Antibody mutations at the surface of a bacterial 4,5-dioxygenase

The target is a 4,5-dioxygenase from Pseudomonadota, with this sequence: MIPADPARRSGESPAVESWHAHVYFDAATRDAAWALRERIVATFGAAMQMGRFHERPVGPHPRWSYQVAFKPEEFARIATWLALHHDGLDVFLHPNTGDALTDHRDRAIWIGRSHVLDLAVLGG

Its binding site is built mainly from loops, with neighboring strands and a short helical stretch near the C-terminus.

The binder is an antibody Fv that starts as: VH: QVQLVQSGAEVKKPGASVKVSCKASGYTFTGYYINWMRQAPGQGLEWMGWIDPFTASTKYADKFQGRVTFTLDTSISTAYMELSRLRSDDTAVYYCARYDHEDYLVDYWGQGTLVTVSS VL: DVVMTQSPLSLPVTLGQPASISCRSSQSLLDLNGDNLLHWYLQKPGQSPQLLIYKMSNRASGVPDRFSGSGSGTDFTLKISRVEAEDVGVYYCMQTFRGPATFGQGTKLEIK

The two are predicted to dock like this:
């Protein structure tokens, strides 16, 4: 894995195909996380795709989590809502550009506290 | 119950294209990626790439980049794989499979579609 | 790419006896959460592959407890405690740790 060098990229910005927001929780906050999950579904419906409720770390995520996937045109609405209503749960947002490592490492947005990701699973 | 049903076998000449369908049922189609794999006669399995049915985003294995295209018809919960400029070494059984991209797991496979490329 | 190497490639077994299949990866498949992203599939004759074991040691739904998986990092083993006739087929290991996903060459299990 080579650290990113932003100075000499291609002449075009990569397209953002979608966004993921990962709501982080643990055993102590499990019920609060589920309640928030239900509010997200009720608020946004078909504007997003709700992922599985993981009661263990999966992929690069160091905590229990669930994923909210949405298209770029929904970003302002969904990210603003999460910033106001995350109920103290930490939220990791990243774009999807086809470069998963860069998207998670260099393009992260955190609501609440940030966390150290397992980037090794994304190195390819 | 999760099921992936693929289109029937095809015979093609070198230089042609083939399009294989994969109809999903028993789960929320947009909640899981679709992986495509192939298996040449008497050979092992080879990953070709995936498509995200929610966004239509794709990832292609380098070997197939430029020759393979994944598409969708979400109204009928169906994914498609098109392979162009066929060669005799593209003769294989092609599989779609459900991919839990959140947990990095391929769990359910279609029945396979034999594509034979012969002159 | 991560190279997955299975051994043996052909495995004749007497009914009722144990069987063991090895899979080695060219790099560690262990993530920081403690999961080994190594999975086992069985392809019975004339069928598509079906998931047996995921993340090294977890049996998929409906898989008999005579199947077990173990290993560490780069070396993985699938064991069948007592081979039955229905276990005939080709066994594949697959890694999903590092793109592109890759498979072992397969191990053909036969009743001798």
């Amino acid at each position: 894995m080579i650290p990113a060098d932003p100075a000499r990229r291609s002449g075009e910005s990569p397209a953002v195909e979608s966004w993921h927001a990962h709501v982080y929780f643990d055993a102590a906050t499990r019920d609060a996380a589920w309640a928030l999950r239900e509010r997200i579904v009720a608020t946004f419906g078909a504007a997003m795709q709700m992922g599985r409720f993981h009661e263990r770390p999966v992929g690069p995520h160091p905590r229990w989590s669930y994923q909210v996937a949405f298209k770029p045109e929904e970003f302002a609405r969904i990210a603003t809502w999460l910033a106001l209503h995350h109920d103290g749960l930490d939220v990791f947002l990243h774009p999807n550009t086809g470069d998963a490592l860069t998207d998670h490492r260099d393009r992260a947005i955190w609501i609440g506290r940030s966390h150290v990701l397992d980037l090794a699973v994304l190195g390819g | 119950q999760v099921q992936l049903v693929q289109s029937g076998a095809e015979v093609k000449k070198p230089g042609a294209s083939v399009k294989v369908s994969c109809k999903a049922s028993g789960y929320t189609f947009t909640g899981y990626y679709i992986n495509w794999m192939r298996q040449a006669p008497g050979q092992g399995l080879e990953w070709m790439g995936w498509i995200d049915p929610f966004t239509a985003s794709t990832k292609y294995a380098d070997k197939f980049q430029g020759r393979v295209t994944f598409t969708l018809d979400t109204s009928i919960s169906t994914a498609y794989m098109e392979l162009s400029r066929l060669r005799s070494d593209d003769t294989a059984v092609y599989y779609c499979a459900r991919y839990d991209h959140e947990d990095y797991l391929v769990d359910y496979w279609g029945q396979g579609t034999l594509v034979t490329v012969s002159s | 790419d991560v190279v997955m190497t299975q051994s043996p490639l052909s495995l004749p077994v007497t009914l009722g006896q144990p069987a063991s299949i090895s899979c080695r990866s060219s790099q560690s498949l262990l993530d920081l959460n403690g999961d080994n992203l190594l999975h086992w599939y069985l392809q019975k004759p004339g069928q598509s592959p079906q998931l047996l074991i995921y993340k090294m040691s977890n049996r998929a739904s409906g898989v008999p407890d005579r199947f077990s998986g173990s290993g560490s990092g780069t070396d993985f083993t699938l064991k069948i405690s007592r081979v039955e006739a229905e276990d005939v087929g080709v066994y594949y290991c697959m890694q999903t740790f590092r793109g592109p996903a890759t498979f072992g060459q397969g191990t053909k299990l036969e009743i001798k």

H: and L: mark its heavy and light chains, each numbered sequentially, and residues without a prefix belong to the target. Each variant is compared with the baseline, the best design so far. All structures and outcomes here are computed predictions, unverified by measurement.

Problem: Is H:T30L predicted to bind better than the baseline, worse, or the same?

Solution: Far worse. H:Thr30 hydrogen-bonds to Gln49, whereas the leucine variant cannot be placed reliably on the target. A larger, nonpolar side chain may be ill suited to this polar neighbor.

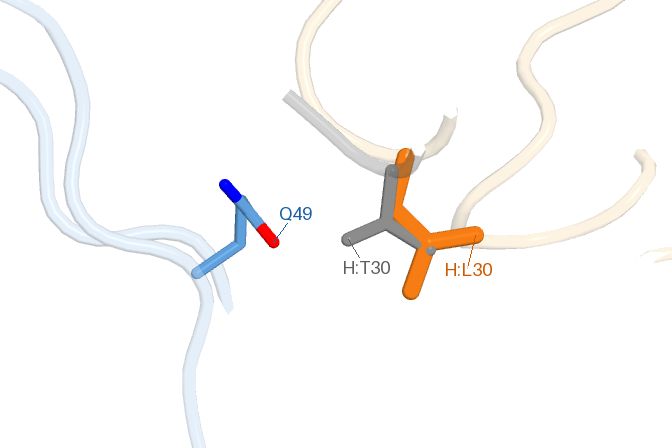
H:T30L beside Gln49, with the old side chain gray, the new one orange and the target blue. Only one of the repeated predictions is pictured each time, with dashes for its possible hydrogen bonds; the discussion ignores those that don't recur across predictions.

Problem: Would L:K55Y disrupt binding?

Solution: No, it enhances predicted binding and is carried forward. L:Lys55 puts a positive charge near Arg56, while tyrosine only grazes that residue. The gain probably comes from relieving repulsion.

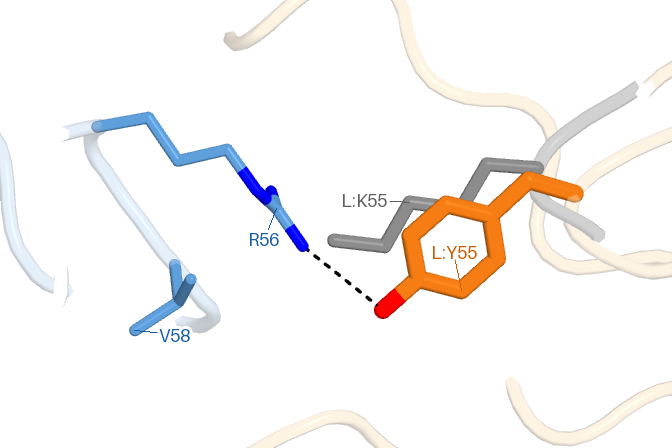
L:K55Y with target residues Arg56 and Val58.

Problem: Should H:Y32D bind worse than the baseline?

Solution: Yes, it is predicted to be far worse. H:Tyr32 rests against Arg52, and the aspartate variant has no dependable bound structure. A negative charge apparently cannot replace the ring's broad surface.

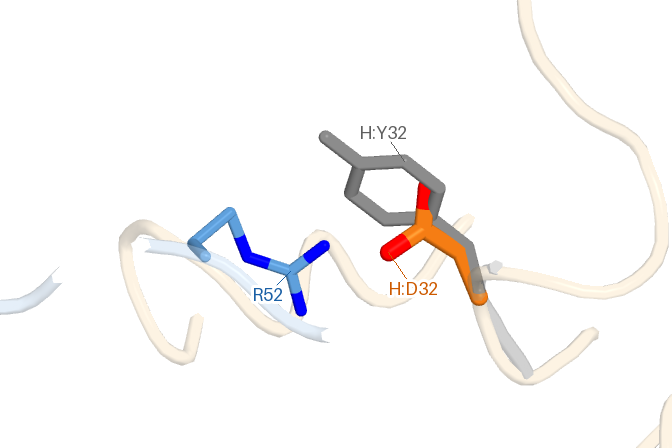
H:Y32D overlaid on the baseline pose, beside Arg52.

Problem: Is H:T30I+H:E102L+H:Y104F better, worse, or the same?

Solution: Far worse in the prediction. In the baseline, H:Thr30 bonds to Gln49 and H:Tyr104 lies against Gly59 and Val121. H:Glu102 forms a salt bridge with Arg52 and hydrogen-bonds to its backbone and to His54. Losing that network is a plausible cause, but the variant's placement is uncertain and no mutation is tested alone.

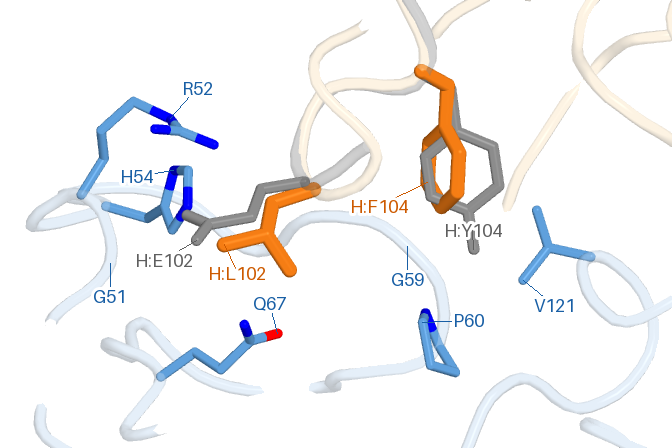
H:E102L and H:Y104F overlaid on the baseline pose, with Arg52, His54, Gly59 and Val121.

Problem: Would H:T55V weaken binding?

Solution: No, modelled binding improves, and this becomes the baseline. In the second heavy-chain loop, threonine touches Ser18, whereas valine leans on Lys71, and H:Ser57 loses its hydrogen bond to Glu17. Valine may suit the hydrocarbon stretch of the lysine.

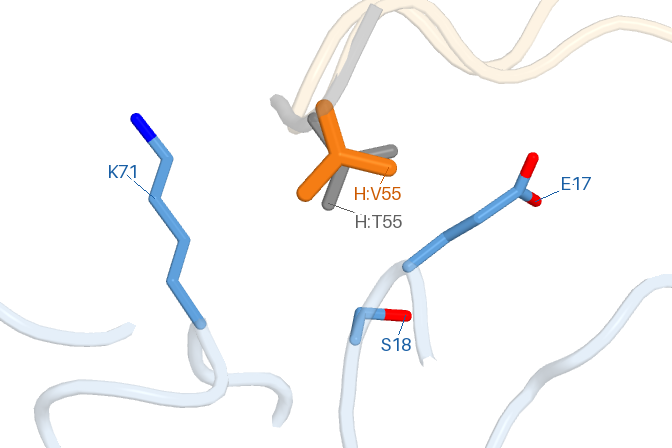
H:T55V with Glu17, Ser18 and Lys71.

Problem: Should we expect poorer binding from L:L32R?

Solution: Yes, far poorer binding is expected. L:Leu32 sits against Asp118 and makes a backbone hydrogen bond to it. Arginine forms a salt bridge there instead and reaches Pro62, but H:Gly31 loses its bond to Arg52 and L:Phe97 leaves Ala120. These losses may outweigh the new charge pair.

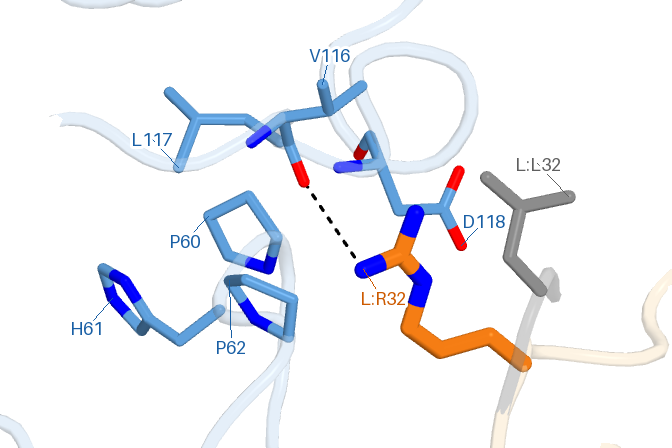
L:L32R with Pro62, Asp118 and their neighbors.

Problem: Does L:G99Q make the design better, worse, or the same?

Solution: About the same, as modelled. L:Gly99 only brushes Gly124, and glutamine finds no lasting contact, so little seems at stake.

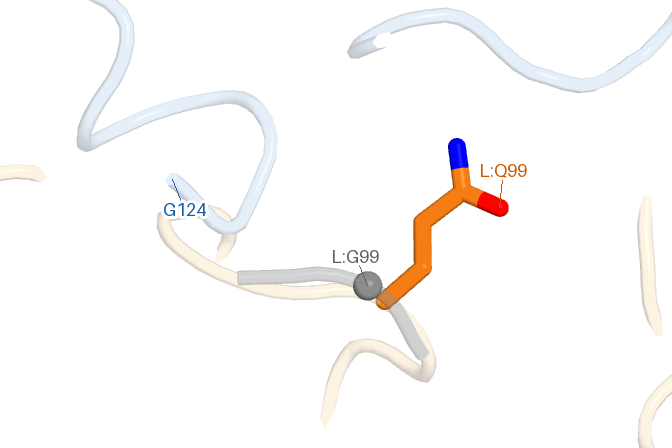
L:G99Q with Gly124.

Problem: Would L:D31L disrupt binding?

Solution: No, predicted binding improves, and the mutation is kept. L:Asp31 lies near the similarly negative Asp118. Leucine removes that charge and nestles against Gly59 and Val121, while H:Tyr104 gains contact with Pro60. This apparently outweighs losing the H:Asp103 salt bridge to Arg56 and the L:Asn33 contact with Pro57.

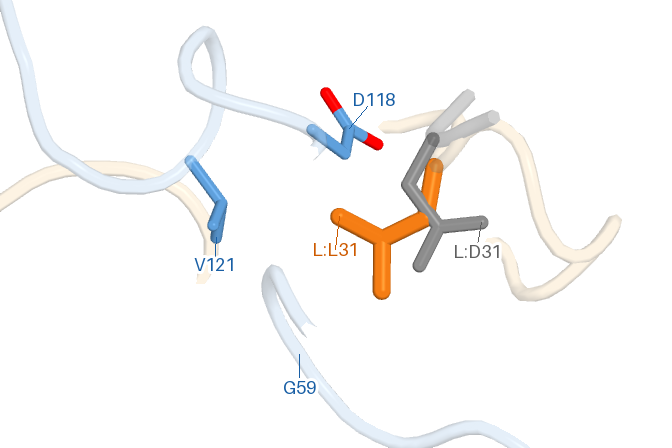
L:D31L with Gly59, Asp118 and Val121.

Problem: Should H:Y32W bind worse than the baseline?

Solution: No, the prediction is about the same. Tryptophan lies against Arg52 as tyrosine does. Given the aspartate result, this suggests that an aromatic face is what matters.

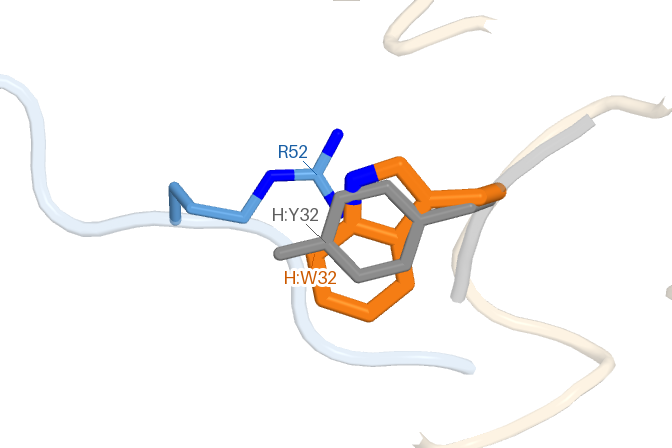
H:Y32W beside Arg52.

Problem: On the present baseline, is L:L32R better, worse, or the same?

Solution: About the same in this prediction. Arginine preserves leucine's packing and backbone bond with Asp118 and adds a hydrogen bond to the Leu117 backbone. The baseline now has L:Leu31, so this mutation's effect appears to depend on its neighbor.

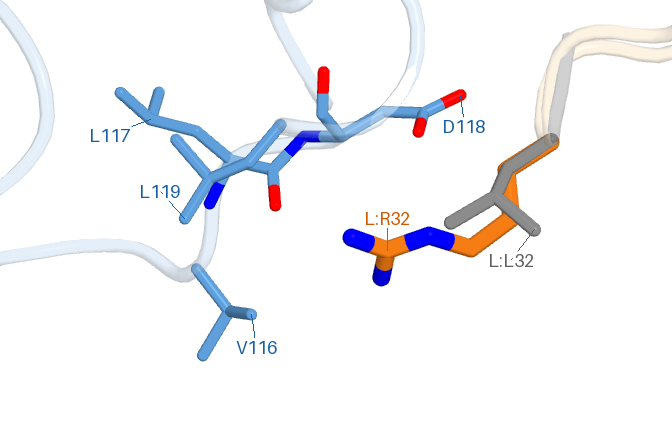
L:L32R with Val116, Leu117, Asp118 and Leu119.

Problem: Would H:T28D disturb binding?

Solution: No, modelled binding looks undisturbed. Either residue only skims Gln49, and a new backbone hydrogen bond from H:Thr30 to Gln49 brings no clear benefit.

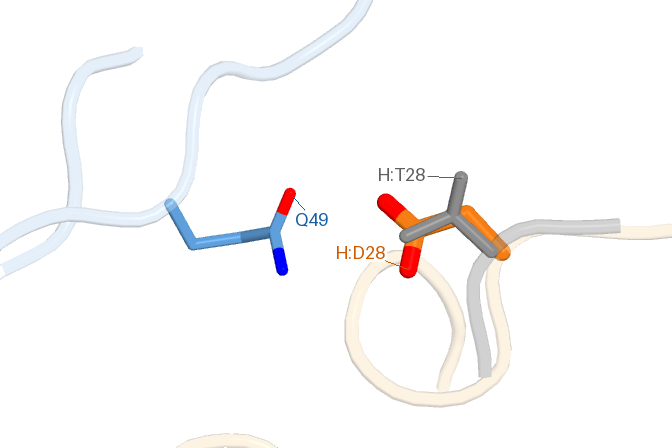
H:T28D beside Gln49.

Problem: Should L:R98F bind less well?

Solution: No, it is expected to bind about as well. L:Arg98 hydrogen-bonds to the Ala120 backbone and touches Gly123, while phenylalanine makes no persistent contact. The arginine's interactions seem dispensable.

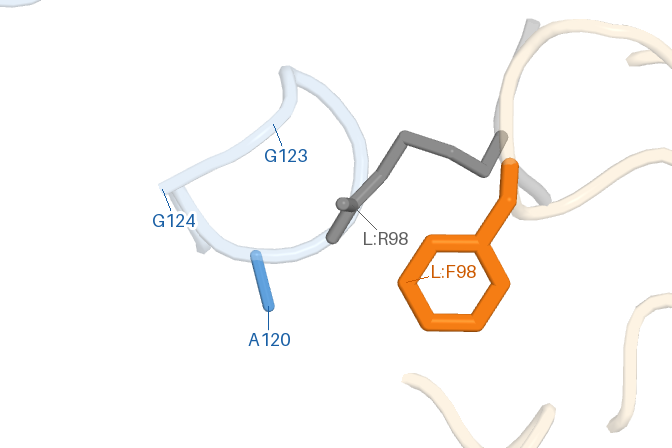
L:R98F with Ala120, Gly123 and Gly124.

Problem: Is H:T30N better than the baseline, worse, or the same?

Solution: About the same, as computed. Asparagine gives up the hydrogen bond to Gln49 for a glancing touch, and H:Phe54 gains contact with Lys71. The earlier leucine penalty may therefore reflect bulk or hydrophobicity more than the missing bond.

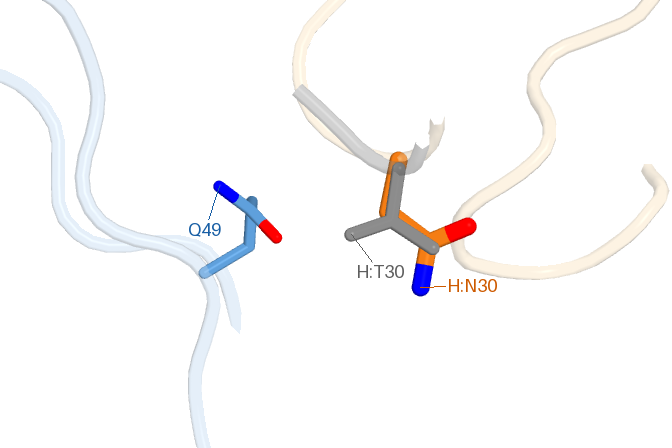
H:T30N beside Gln49.

Problem: Would H:Y32Q+L:L32N+L:R98M disrupt binding?

Solution: Yes, predicted binding is worse. L:Asn32 keeps the Asp118 contacts, and L:Met98 lies along Gly123 and Gly124 without the bond to Ala120. Unlike tyrosine, H:Gln32 hardly reaches Arg52, which also loses its bond to H:Gly31 and its packing and salt bridge with H:Glu102. New links from H:His101 to Gln67 and H:Asp103 to Arg52 do not appear to compensate. Loosening around Arg52 is a likely cause, though no single mutation can be blamed.

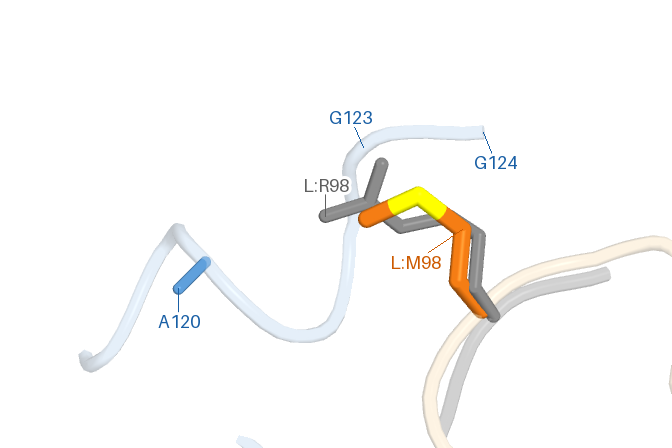
L:R98M with Ala120, Gly123 and Gly124.

Problem: Should H:D100G+H:D103E+L:G99Q bind worse than the baseline?

Solution: No, it is predicted to bind better, and all three are carried forward. Glycine surrenders the H:Asp100 salt bridge to Arg52. H:Glu103 forms its own and presses against His54, where the shorter aspartate only brushed His54 and Val58. L:Gln99 stays clear of the target, H:His101 bonds to Gln67, and L:Asn33 again lies against Pro57. Glutamate's reach may help, but its share is not isolated.

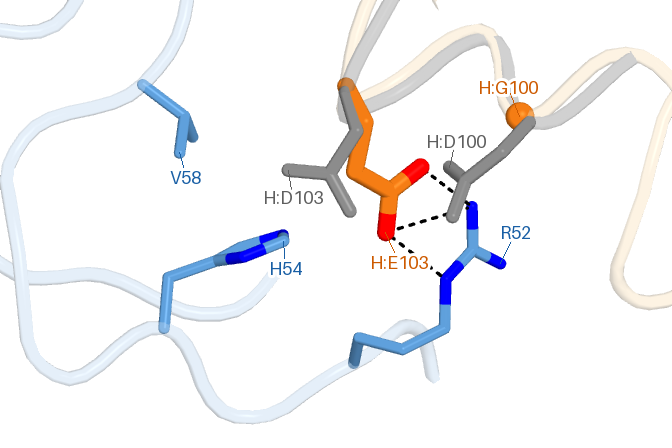
H:D103E and H:D100G with Arg52, His54 and Val58.

Problem: Is L:R98K better, worse, or the same?

Solution: About the same in the model. Lysine keeps the charge but loses the Ala120 bond and only grazes Gly123 and Gly124, again suggesting a tolerant position.

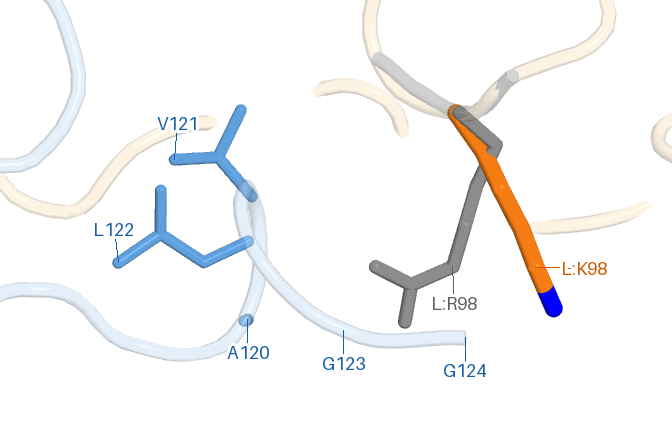
L:R98K with the target stretch from Ala120 to Gly124.

Problem: Would L:N33I impair binding?

Solution: No, predicted binding is essentially unchanged. Asparagine touches Pro57 and hydrogen-bonds to its backbone, while isoleucine rests on Pro57 and Val58. Nonpolar contact may offset the lost bond.

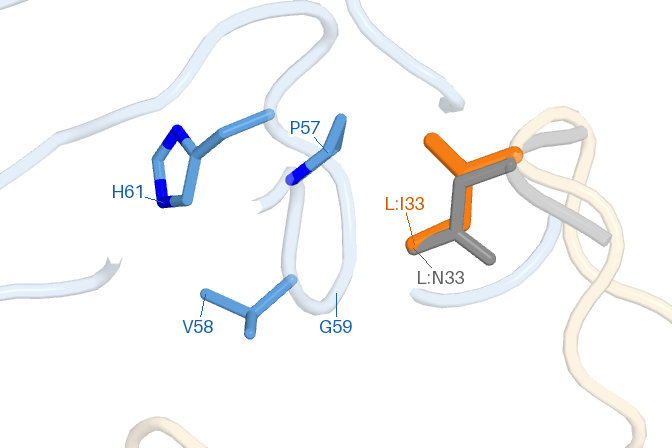
L:N33I with Pro57, Val58, Gly59 and His61.

The best design carries H:T55V+H:D100G+H:D103E+L:D31L+L:K55Y+L:G99Q and has a confidently modelled interface. It is predicted to bind far better than the start, and its sequence is: VH: QVQLVQSGAEVKKPGASVKVSCKASGYTFTGYYINWMRQAPGQGLEWMGWIDPFVASTKYADKFQGRVTFTLDTSISTAYMELSRLRSDDTAVYYCARYGHEEYLVDYWGQGTLVTVSS VL: DVVMTQSPLSLPVTLGQPASISCRSSQSLLLLNGDNLLHWYLQKPGQSPQLLIYYMSNRASGVPDRFSGSGSGTDFTLKISRVEAEDVGVYYCMQTFRQPATFGQGTKLEIK

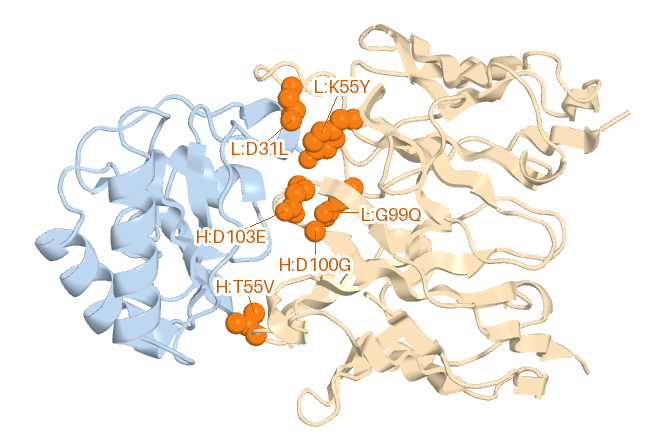
The final complex, with the target pale blue, the binder pale orange and side chains that differ from the start as orange spheres.

The predictions favor a binder that surrounds Arg52 with an aromatic ring at H:32, a backbone bond from H:Gly31, and glutamates at H:102 and H:103 that also engage His54. Nearby, they favor a small polar residue at H:30 and valine at H:55, with H:Phe54 covering Met48, Gln49, Ala69 and Phe70. A second patch suits nonpolar and aromatic side chains: L:Leu31 and H:Tyr104 meet Gly59 and Val121, L:Phe97 meets Ala120 and Val121, and L:Leu32 holds Asp118.

Positions H:28, L:33, L:98 and L:99 tolerate the single mutations tried. The predictions argue against positive charge at L:55 near Arg56, negative charge at L:31 near Asp118, leucine at H:30, and removing the ring at H:32. A new salt bridge is not expected to help reliably if it costs established contacts elsewhere.